Recognition of a YhcH/YjgK/YiaL family protein by a minibinder

A histidine sits on an accessible strand of this target, a YhcH/YjgK/YiaL family protein from unclassified candidate division NC10. The starting binder, 65 residues long, laid its third strand alongside that strand and also reached the target's amino terminus. Nothing was measured in the laboratory; all structures and outcomes were computed.

Target sequence: MICGRVDGWRCIEGIEGLEAGFEFLEKADPATLPLGKHEIQDDAVFALAMKASSKTTDEARFESHRDYIDIQCLLSGEEMIGVAPTGQLQGATTYDAAKDLVFYATPERYHELAIPPGHFAVFFPWEGHMPMCHSGGPHELHKVVIKVRVDHWKSHRTR

Starting binder: MPRIKLILDPGYEEVPDVDLDDFEPLPPDALPFKFKGEPYYIVNARSRSTGKRYYALFDPEDYLR

Structure prediction before any mutation:
């Protein structure tokens, strides 16, 4: 998991191969960005802009992705994301190839990452995450999730 | 500069008995992070001696700008 401020992304080590996603985030204006899908490089790199209510940890689910890396960015609200490596998670569902999703049973112990507006967290396929949880209580969330396909990331990280 | 309180490996397990000066916090910002029920700030870090990536946790009260 890599995290930080969007406006400082160029200084972050470990984001090699993710630059197209961060360039999109840097230019995104929360006031004008349409909700829904934005293609950045066809299906290799795209953004999902969304608004939703946060949920309790009882309502939320741990998840992972196989084909895509997430860059999760909060534009407004307050969000907690539960964090645990997939190797420590139990009860994996059958992989949903159409949605690129595996869900997991919530473990008794997991870590809590607070995401302020203007901040991001990167989740690789081996990193289980439980997004959109209440951070100190219910919030209305406006967020962007960048999806970077693993083969795009690999081909661009060696430059 | 805030002092590193503890080091986590990529699996979020505490690495005991390390020389905390071997770890370079990576910019730009730390985020609030609750580890085993206790509040910290987390940042990516690199071991100076091996070049491997870790997480550095800072005590919130010691994290000053």
């Amino acid at each position: 998991m890599i995290c930080g401020r969007v406006d400082g992304w160029r200084c972050i080590e470990g984001i090699e191969g993710l630059e197209a996603g961060f360039e999109f985030l840097e230019k995104a204006d929360p006031a004008t960005l349409p909700l829904g899908k934005h293609e950045i490089q066809d299906d290799a790199v795209f953004a999902l802009a969304m608004k939703a209510s946060s949920k309790t940890t009882d309502e939320a689910r741990f998840e992972s992705h196989r084909d895509y890396i997430d860059i999760q960015c909060l534009l407004s609200g307050e969000e907690m994301i539960g964090v645990a490596p997939t190797g420590q998670l139990q009860g994996a569902t059958t992989y949903d190839a159409a949605k690129d999703l595996v869900f997991y049973a919530t473990p008794e112990r997991y870590h809590e990452l607070a995401i302020p507006p203007g901040h991001f967290a990167v989740f690789f396929p081996w990193e289980g995450h439980m997004p959109m949880c209440h951070s100190g209580g219910p919030h209305e969330l406006h967020k962007v999730v960048i999806k970077v396909r693993v083969d795009h990331w690999k081909s661009h990280r060696t430059r | 500069m805030p002092r590193i309180k503890l080091i986590l490996d990529p699996g979020y397990e505490e690495v005991p008995d390390v020389d905390l000066d071997d770890f370079e916090p990576l910019p730009p910002d730390a985020l609030p992070f609750k580890f085993k029920g206790e509040p910290y700030y987390i940042v990516n870090a690199r071991s100076r001696s091996t070049g491997k990536r870790y997480y550095a946790l800072f005590d919130p009260e010691d994290y000053l700008r």

Each design made one or more swaps in the reference, the best binder up to that point, and was compared with it.

1. Given P32→K and R53→H, the design was expected to surpass the reference in binding. On the third strand, K32 kept the proline's backbone hydrogen bond to target A114 but no longer leaned against that residue. On the fifth, H53 rested against target E13, whose backbone the arginine had bonded. Removing proline may have eased strand pairing, although neither swap was tested alone. Both were carried forward.

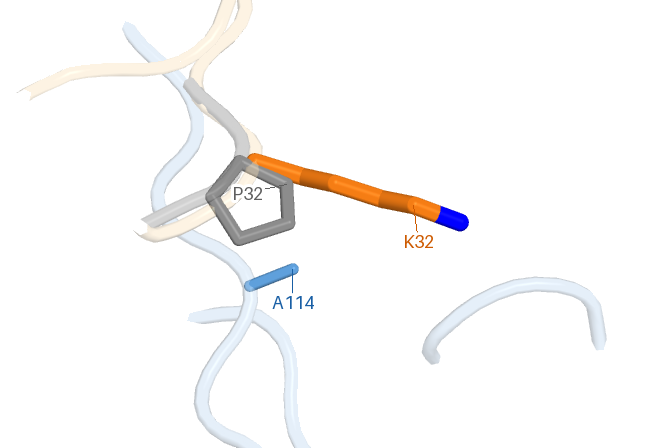
P32→K near target A114, with the old side chain gray, the new one orange and the target's residues blue. In every panel, a dashed line is a polar contact in that particular model; the discussion ignores those that don't recur across predictions.

2. The set D29→W, F35→Q and H53→N was predicted to underperform the reference by a wide margin. Binder D29 had formed a salt bridge with target R5, F35 had lain against target H111, and H53 had met target E13. No reliable complex emerged. Losing a charge pair and a nonpolar contact could each have been costly, but the effects could not be separated.

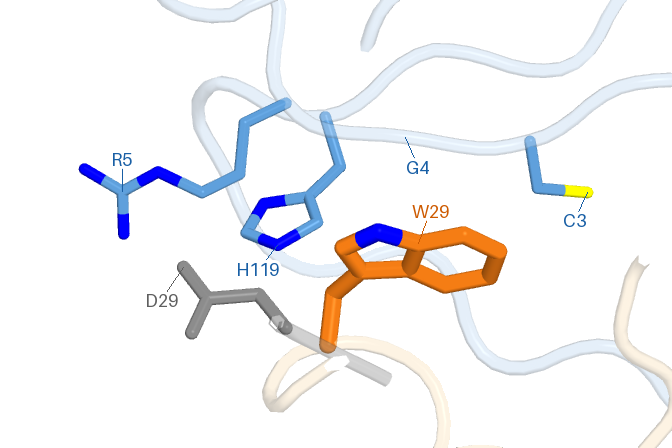
D29→W beside target C3, G4, R5 and H119.

3. Incorporating F33→Y and R46→K sharply reduced predicted affinity. Binder F33 had covered target H111, E112 and L113, while R46 had paired with the charge of target E13. The variant could not be placed with confidence. A hydroxyl in a snug site or a shorter cation might have been responsible, conservative as both swaps looked.

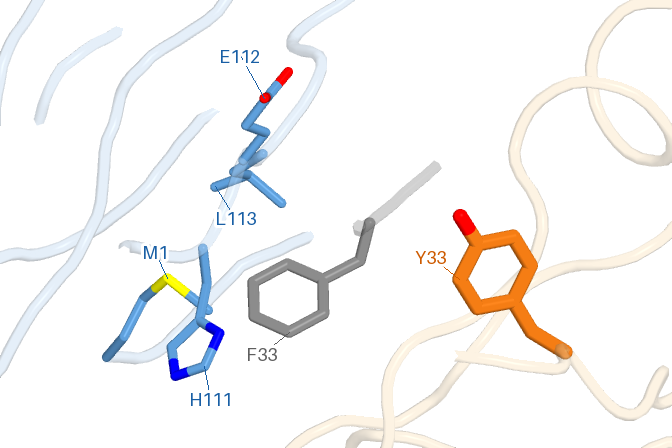
F33→Y laid onto the earlier design's pose, with target M1, H111, E112 and L113.

4. With K36→E in place, the modelled binder fell far behind the reference. The loop residue K36 had bonded to target H111 through its backbone, which glutamate could also supply, yet the binding arrangement became uncertain. Losing a positive charge near target E112 may have mattered, but the known contact did not explain the result.

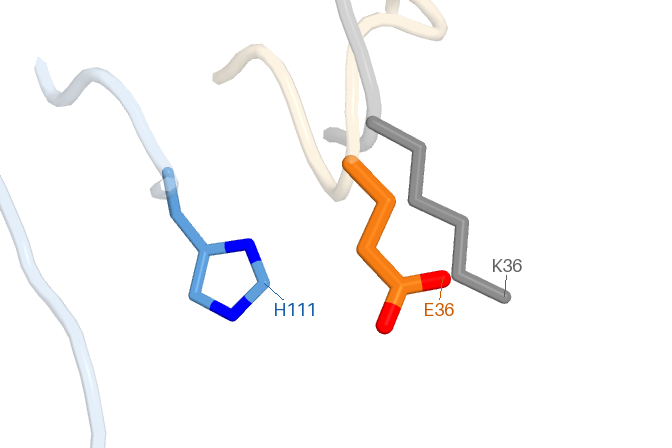
K36→E next to target H111.

5. As far as predicted binding went, F33→I was detrimental. Isoleucine still reached target H111 and L113 but lost E112. New contacts elsewhere, including a hydrogen bond from binder Y12 to the backbone of target M1, did not compensate. A branched side chain probably covered this stretch of strand less well than a flat ring.

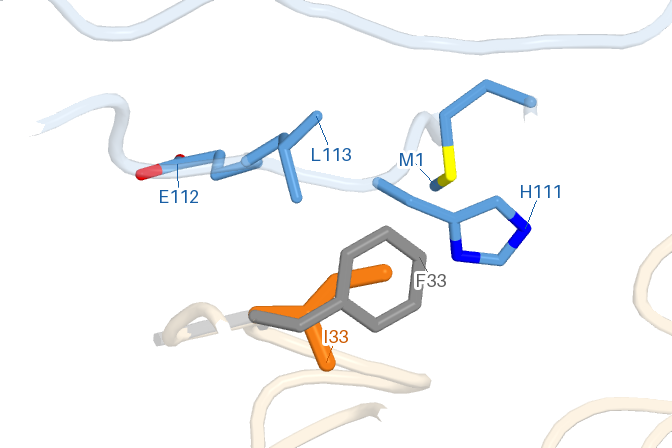
F33→I among target M1, H111, E112 and L113.

6. Given P27→N and N44→Q, the design was expected to bind better than the reference. The loop proline had made no lasting contact, whereas N27 bonded to the backbone of target C3. On the fourth strand, N44 had only grazed the target, and the longer Q44 bonded to the backbone of target E13. Binder L26 also regained a starting contact with that glutamate. Amides suit exposed backbone groups, which may explain the joint gain. Both swaps entered the reference.

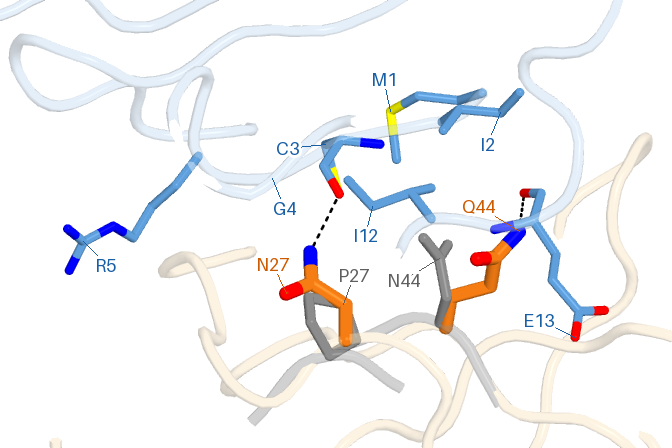
N44→Q and P27→N with target M1, I2, C3, G4, R5, I12 and E13.

7. The pair L26→N and R65→T stood well below the reference in predicted binding, and its position on the target was unresolved. Binder L26 had rested against target E13, while the terminal R65 had no regular partner. Loss of the leucine's nonpolar surface was the more obvious suspect, though it was not isolated.

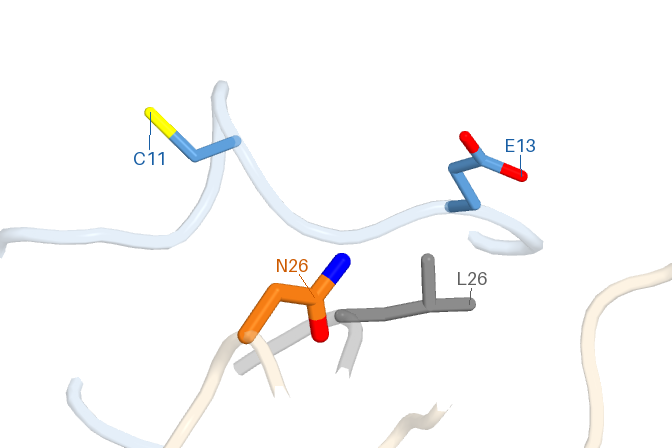
L26→N laid onto the earlier design's pose, near target C11 and E13.

8. Incorporating L31→I, F35→Y and K36→Q greatly lowered computed affinity. Binder L31 had nestled among target C3, L113, P116 and H119, while F35 and the backbone of K36 had engaged target H111. No dependable pose remained. Moving the leucine's branch point could have spoiled its fit, but the added hydroxyl and lost charge were also candidates.

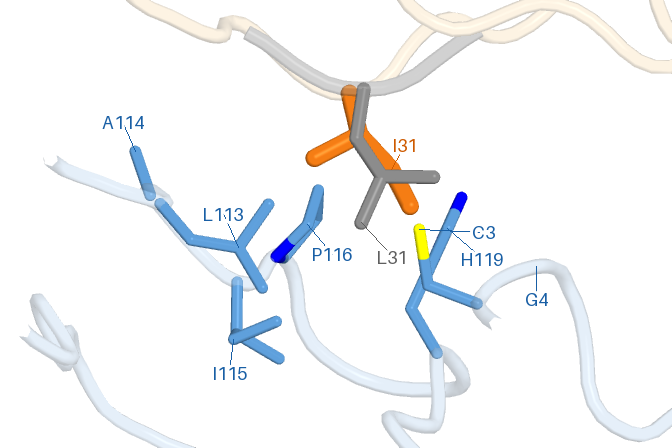
L31→I with target C3, G4, L113, A114, I115, P116 and H119.

9. With L6→K, E14→L and F35→L in place, the modelled binder outbound the reference. Binder positions 6 and 14 had no persistent target contact before or after, and L35 took over the ring's contact with target H111. The binder's early loop changed partners: G11 and E13 bonded to target Q88, and Y12 to the backbone of target M1 instead of E127. Binder P10 left target W126, and binder D9 no longer lay near the like charge of target E127. The gain may have come from this rearrangement, though no one swap could be credited. All three were kept.

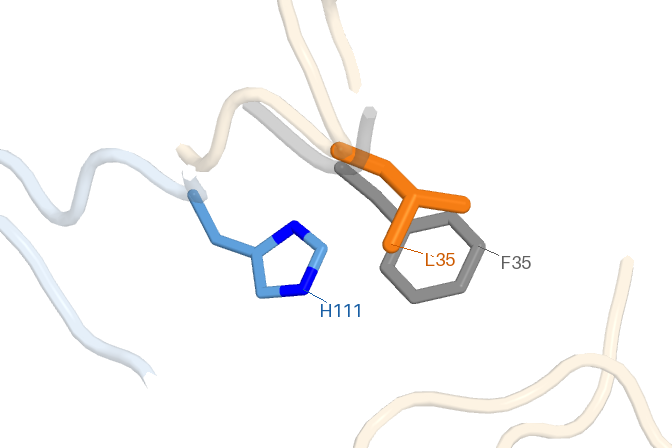
F35→L beside target H111.

10. For predicted binding, G11→A, D29→Y and F33→I together were severely detrimental. The backbone of binder G11 had bonded to target Q88, D29 had touched target R5, and F33 now spanned target M1, V83, H111 and L113. The variant found no convincing placement. F33→I had already been unfavorable alone, and the other swaps may have deepened the loss.

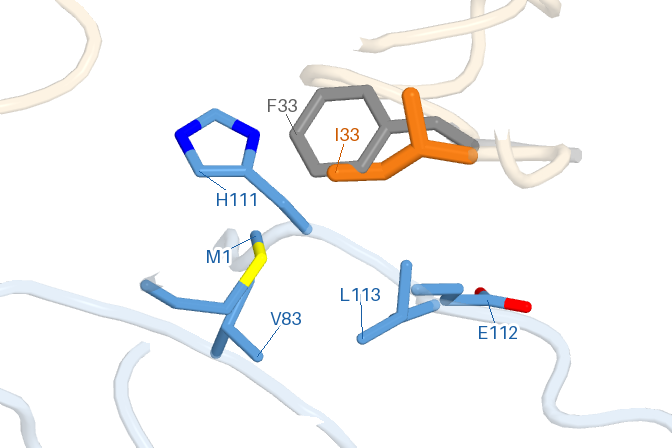
F33→I with target M1, V83, H111, E112 and L113.

11. Given V43→N, the design was expected to fall far short of the reference in binding. Neither side chain consistently met the target, yet hydrogen bonds vanished from binder G11, K36 and H53 to target Q88, R109 and E13, respectively. Valine favors strands and asparagine much less so, suggesting that this fourth-strand position supported the interface through the binder's fold.

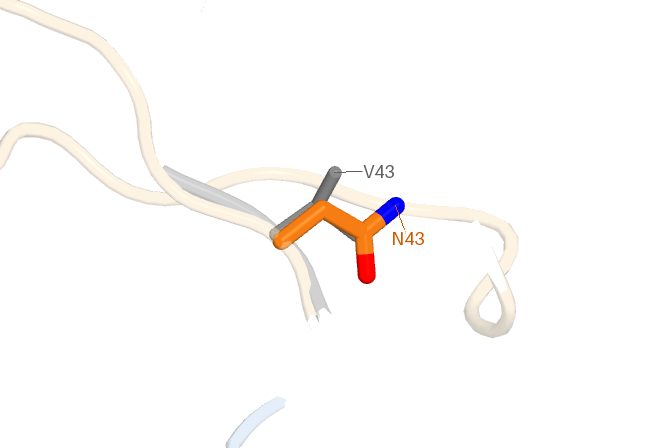
V43→N, with no target residue close enough to be drawn.

12. The single swap F33→G ranked far beneath the reference in predicted affinity. Where the ring had covered target M1, V83, H111 and L113, glycine merely brushed E112 and L113. Binder L31 also lost target P116 and H119. New contacts from binder L35 to target Y110 and from binder Y40 to target H111 did not make up for it. The ring apparently both filled space and helped seat its strand.

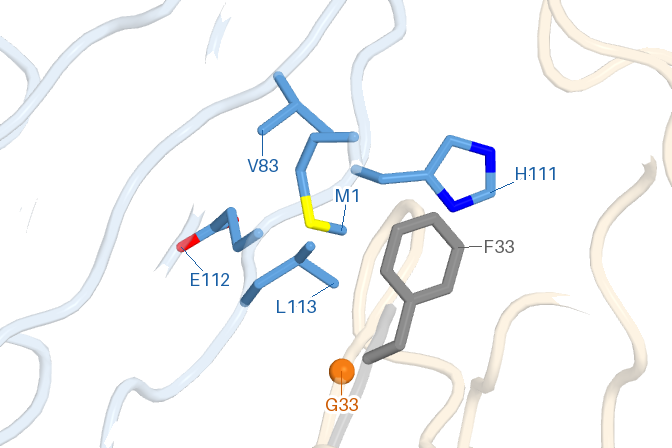
F33→G among target M1, V83, H111, E112 and L113.

13. Incorporating N27→Q left predicted affinity about the same. Glutamine preserved the bond to the backbone of target C3 and added contact with target I12, while bonds to target Q88 and R109 were lost elsewhere. Either amide seemed able to serve here, and the reference kept N27.

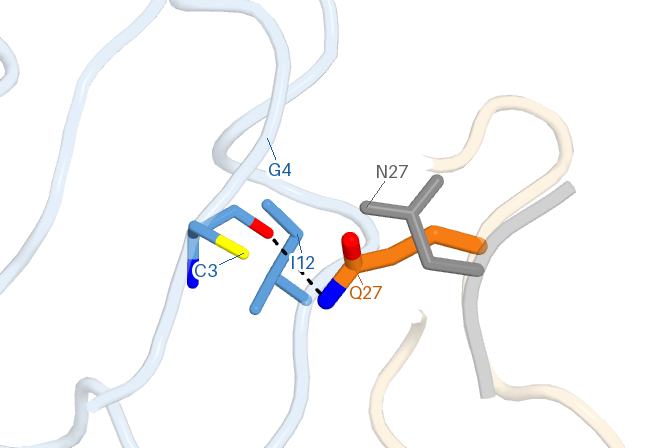
N27→Q near target C3, G4 and I12.

14. With G11→D in place, the modelled binder underperformed the reference. Aspartate touched target P85, but both the glycine's backbone bond to target Q88 and that of binder E13 to the same residue disappeared. A side chain here probably disturbed the loop's approach to the glutamine.

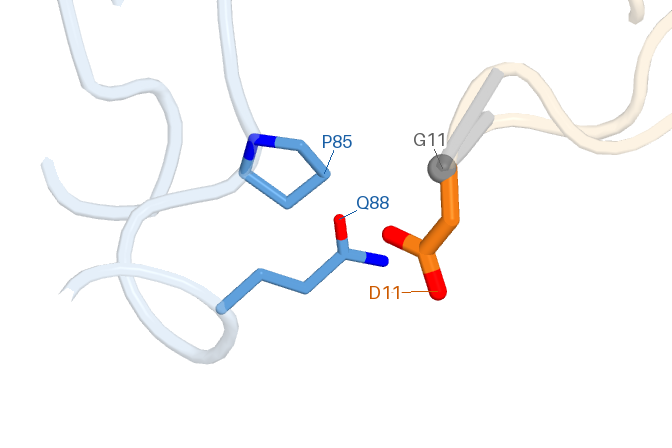
G11→D beside target P85 and Q88.

15. As far as computed binding went, Y12→I with F33→H was highly detrimental. Binder Y12 had bonded to the backbone of target M1 and lain against M1, V83, P85 and H111, sharing much of that patch with F33. No trustworthy complex was obtained. Replacing both rings with smaller residues, one of them polar, plausibly left the largely nonpolar patch poorly covered.

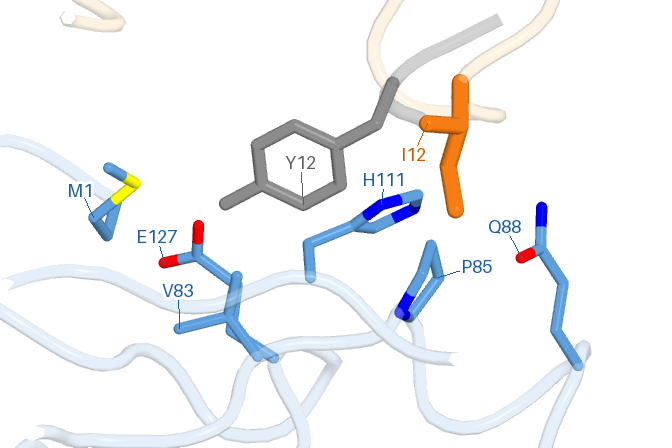
Y12→I laid onto the earlier design's pose, with target M1, V83, P85, Q88, H111 and E127.

16. Given F33→M, the design was expected to bind far more weakly than the reference. Methionine is hydrophobic and of similar bulk, yet no settled arrangement replaced the ring's contacts with target M1, V83, H111 and L113. Together with the other variants here, this suggested a need for a rigid, flat, nonpolar side chain.

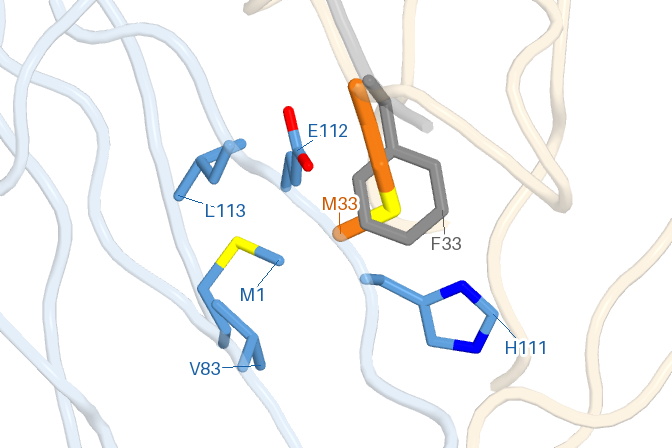
F33→M with target M1, V83, H111, E112 and L113.

17. The swap L35→A trailed the reference by a large predicted margin. Leucine had pressed against target H111, which alanine scarcely reached. Since both phenylalanine and leucine had served here, the position seemed to need nonpolar bulk, though not necessarily a ring.

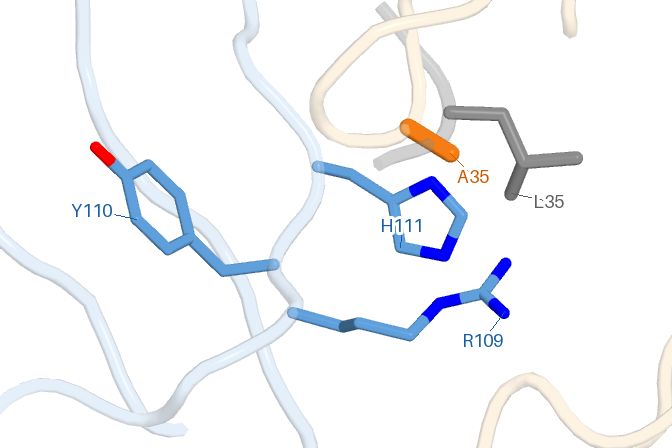
L35→A near target R109, Y110 and H111.

18. Incorporating N27→Y, K32→V and L35→K cut computed affinity steeply and left the pose in doubt. Binder N27 had bonded to the backbone of target C3, K32 had paired with that of target A114, and L35 had covered target H111. Losing the amide or putting a charge against the histidine could have been responsible, and valine's share was unknown.

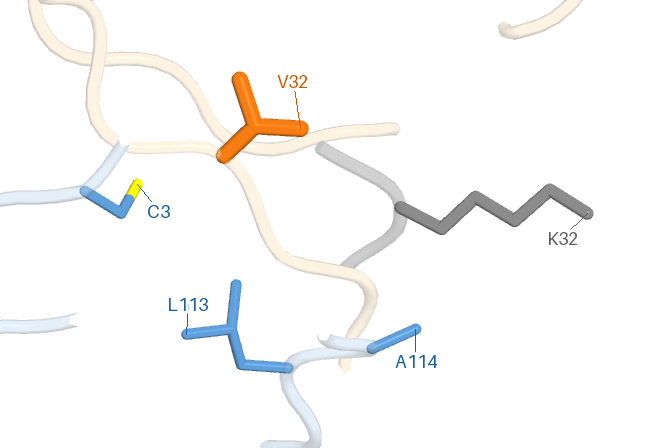
K32→V laid onto the earlier design's pose, with target C3, L113 and A114.

19. With K32→R in place, the modelled binder outperformed the reference. Arginine retained the backbone pairing with target A114 and also lay against that residue, while binder F33 lost contact with target M1. The added surface may have helped, although the starting proline had touched A114 too, so this contact was at most a partial explanation. The swap was kept.

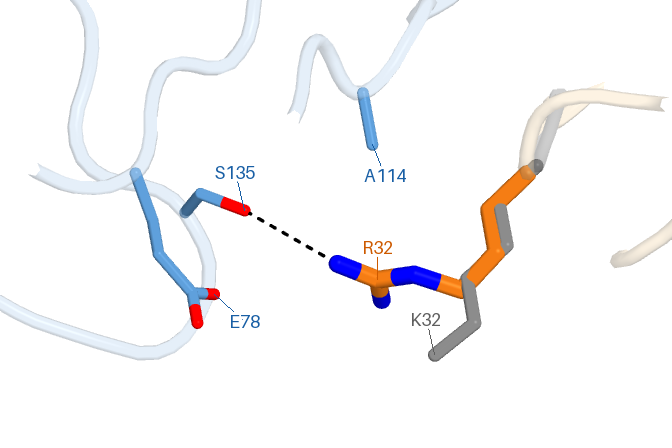
K32→R with target E78, A114 and S135.

Design 19 was the best overall, with a confidently modelled interface and predicted binding far above that of the starting binder. It carried L6→K, E14→L, P27→N, P32→R, F35→L, N44→Q and R53→H.

Final binder: MPRIKKILDPGYELVPDVDLDDFEPLNPDALRFKLKGEPYYIVQARSRSTGKHYYALFDPEDYLR

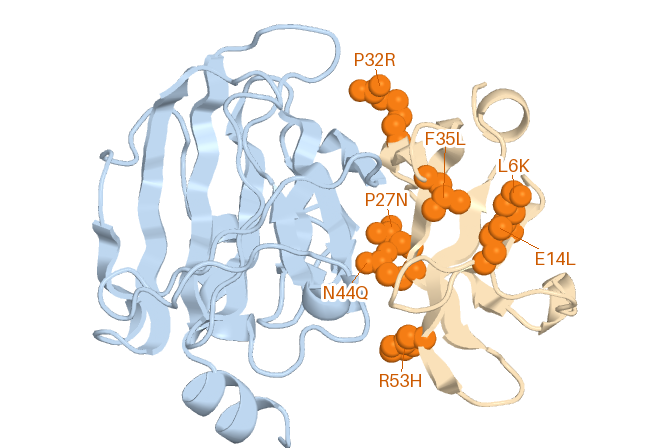
The whole final complex, with the target pale blue, the binder pale orange and the side chains that differ from the start as orange spheres.

The predictions favored a binder strand paired through positions 32 and 34 with the backbone of target A114 and E112, with arginine preferred to lysine at 32. Around target H111 and L113, they favored phenylalanine at binder position 33 and a substantial nonpolar residue such as leucine at 35, followed by K36. Binder Y12 over target M1, V83 and P85, and L31 between target C3, L113 and P116, completed the nonpolar surface, though neither was varied alone.

At the edges, the favored designs offered an amide at 27 to the backbone of target C3, glycine at 11 for the approach to target Q88, and D29 opposite target R5. Binder L26, R46 and H53 surrounded target E13, while Q44 finally lay against target I2. The clearest changes to avoid were replacing the ring at 33, shrinking 35, reversing the charge at 36, adding aspartate at 11, and putting asparagine in place of V43, which mattered in the predictions despite lying outside the contact surface.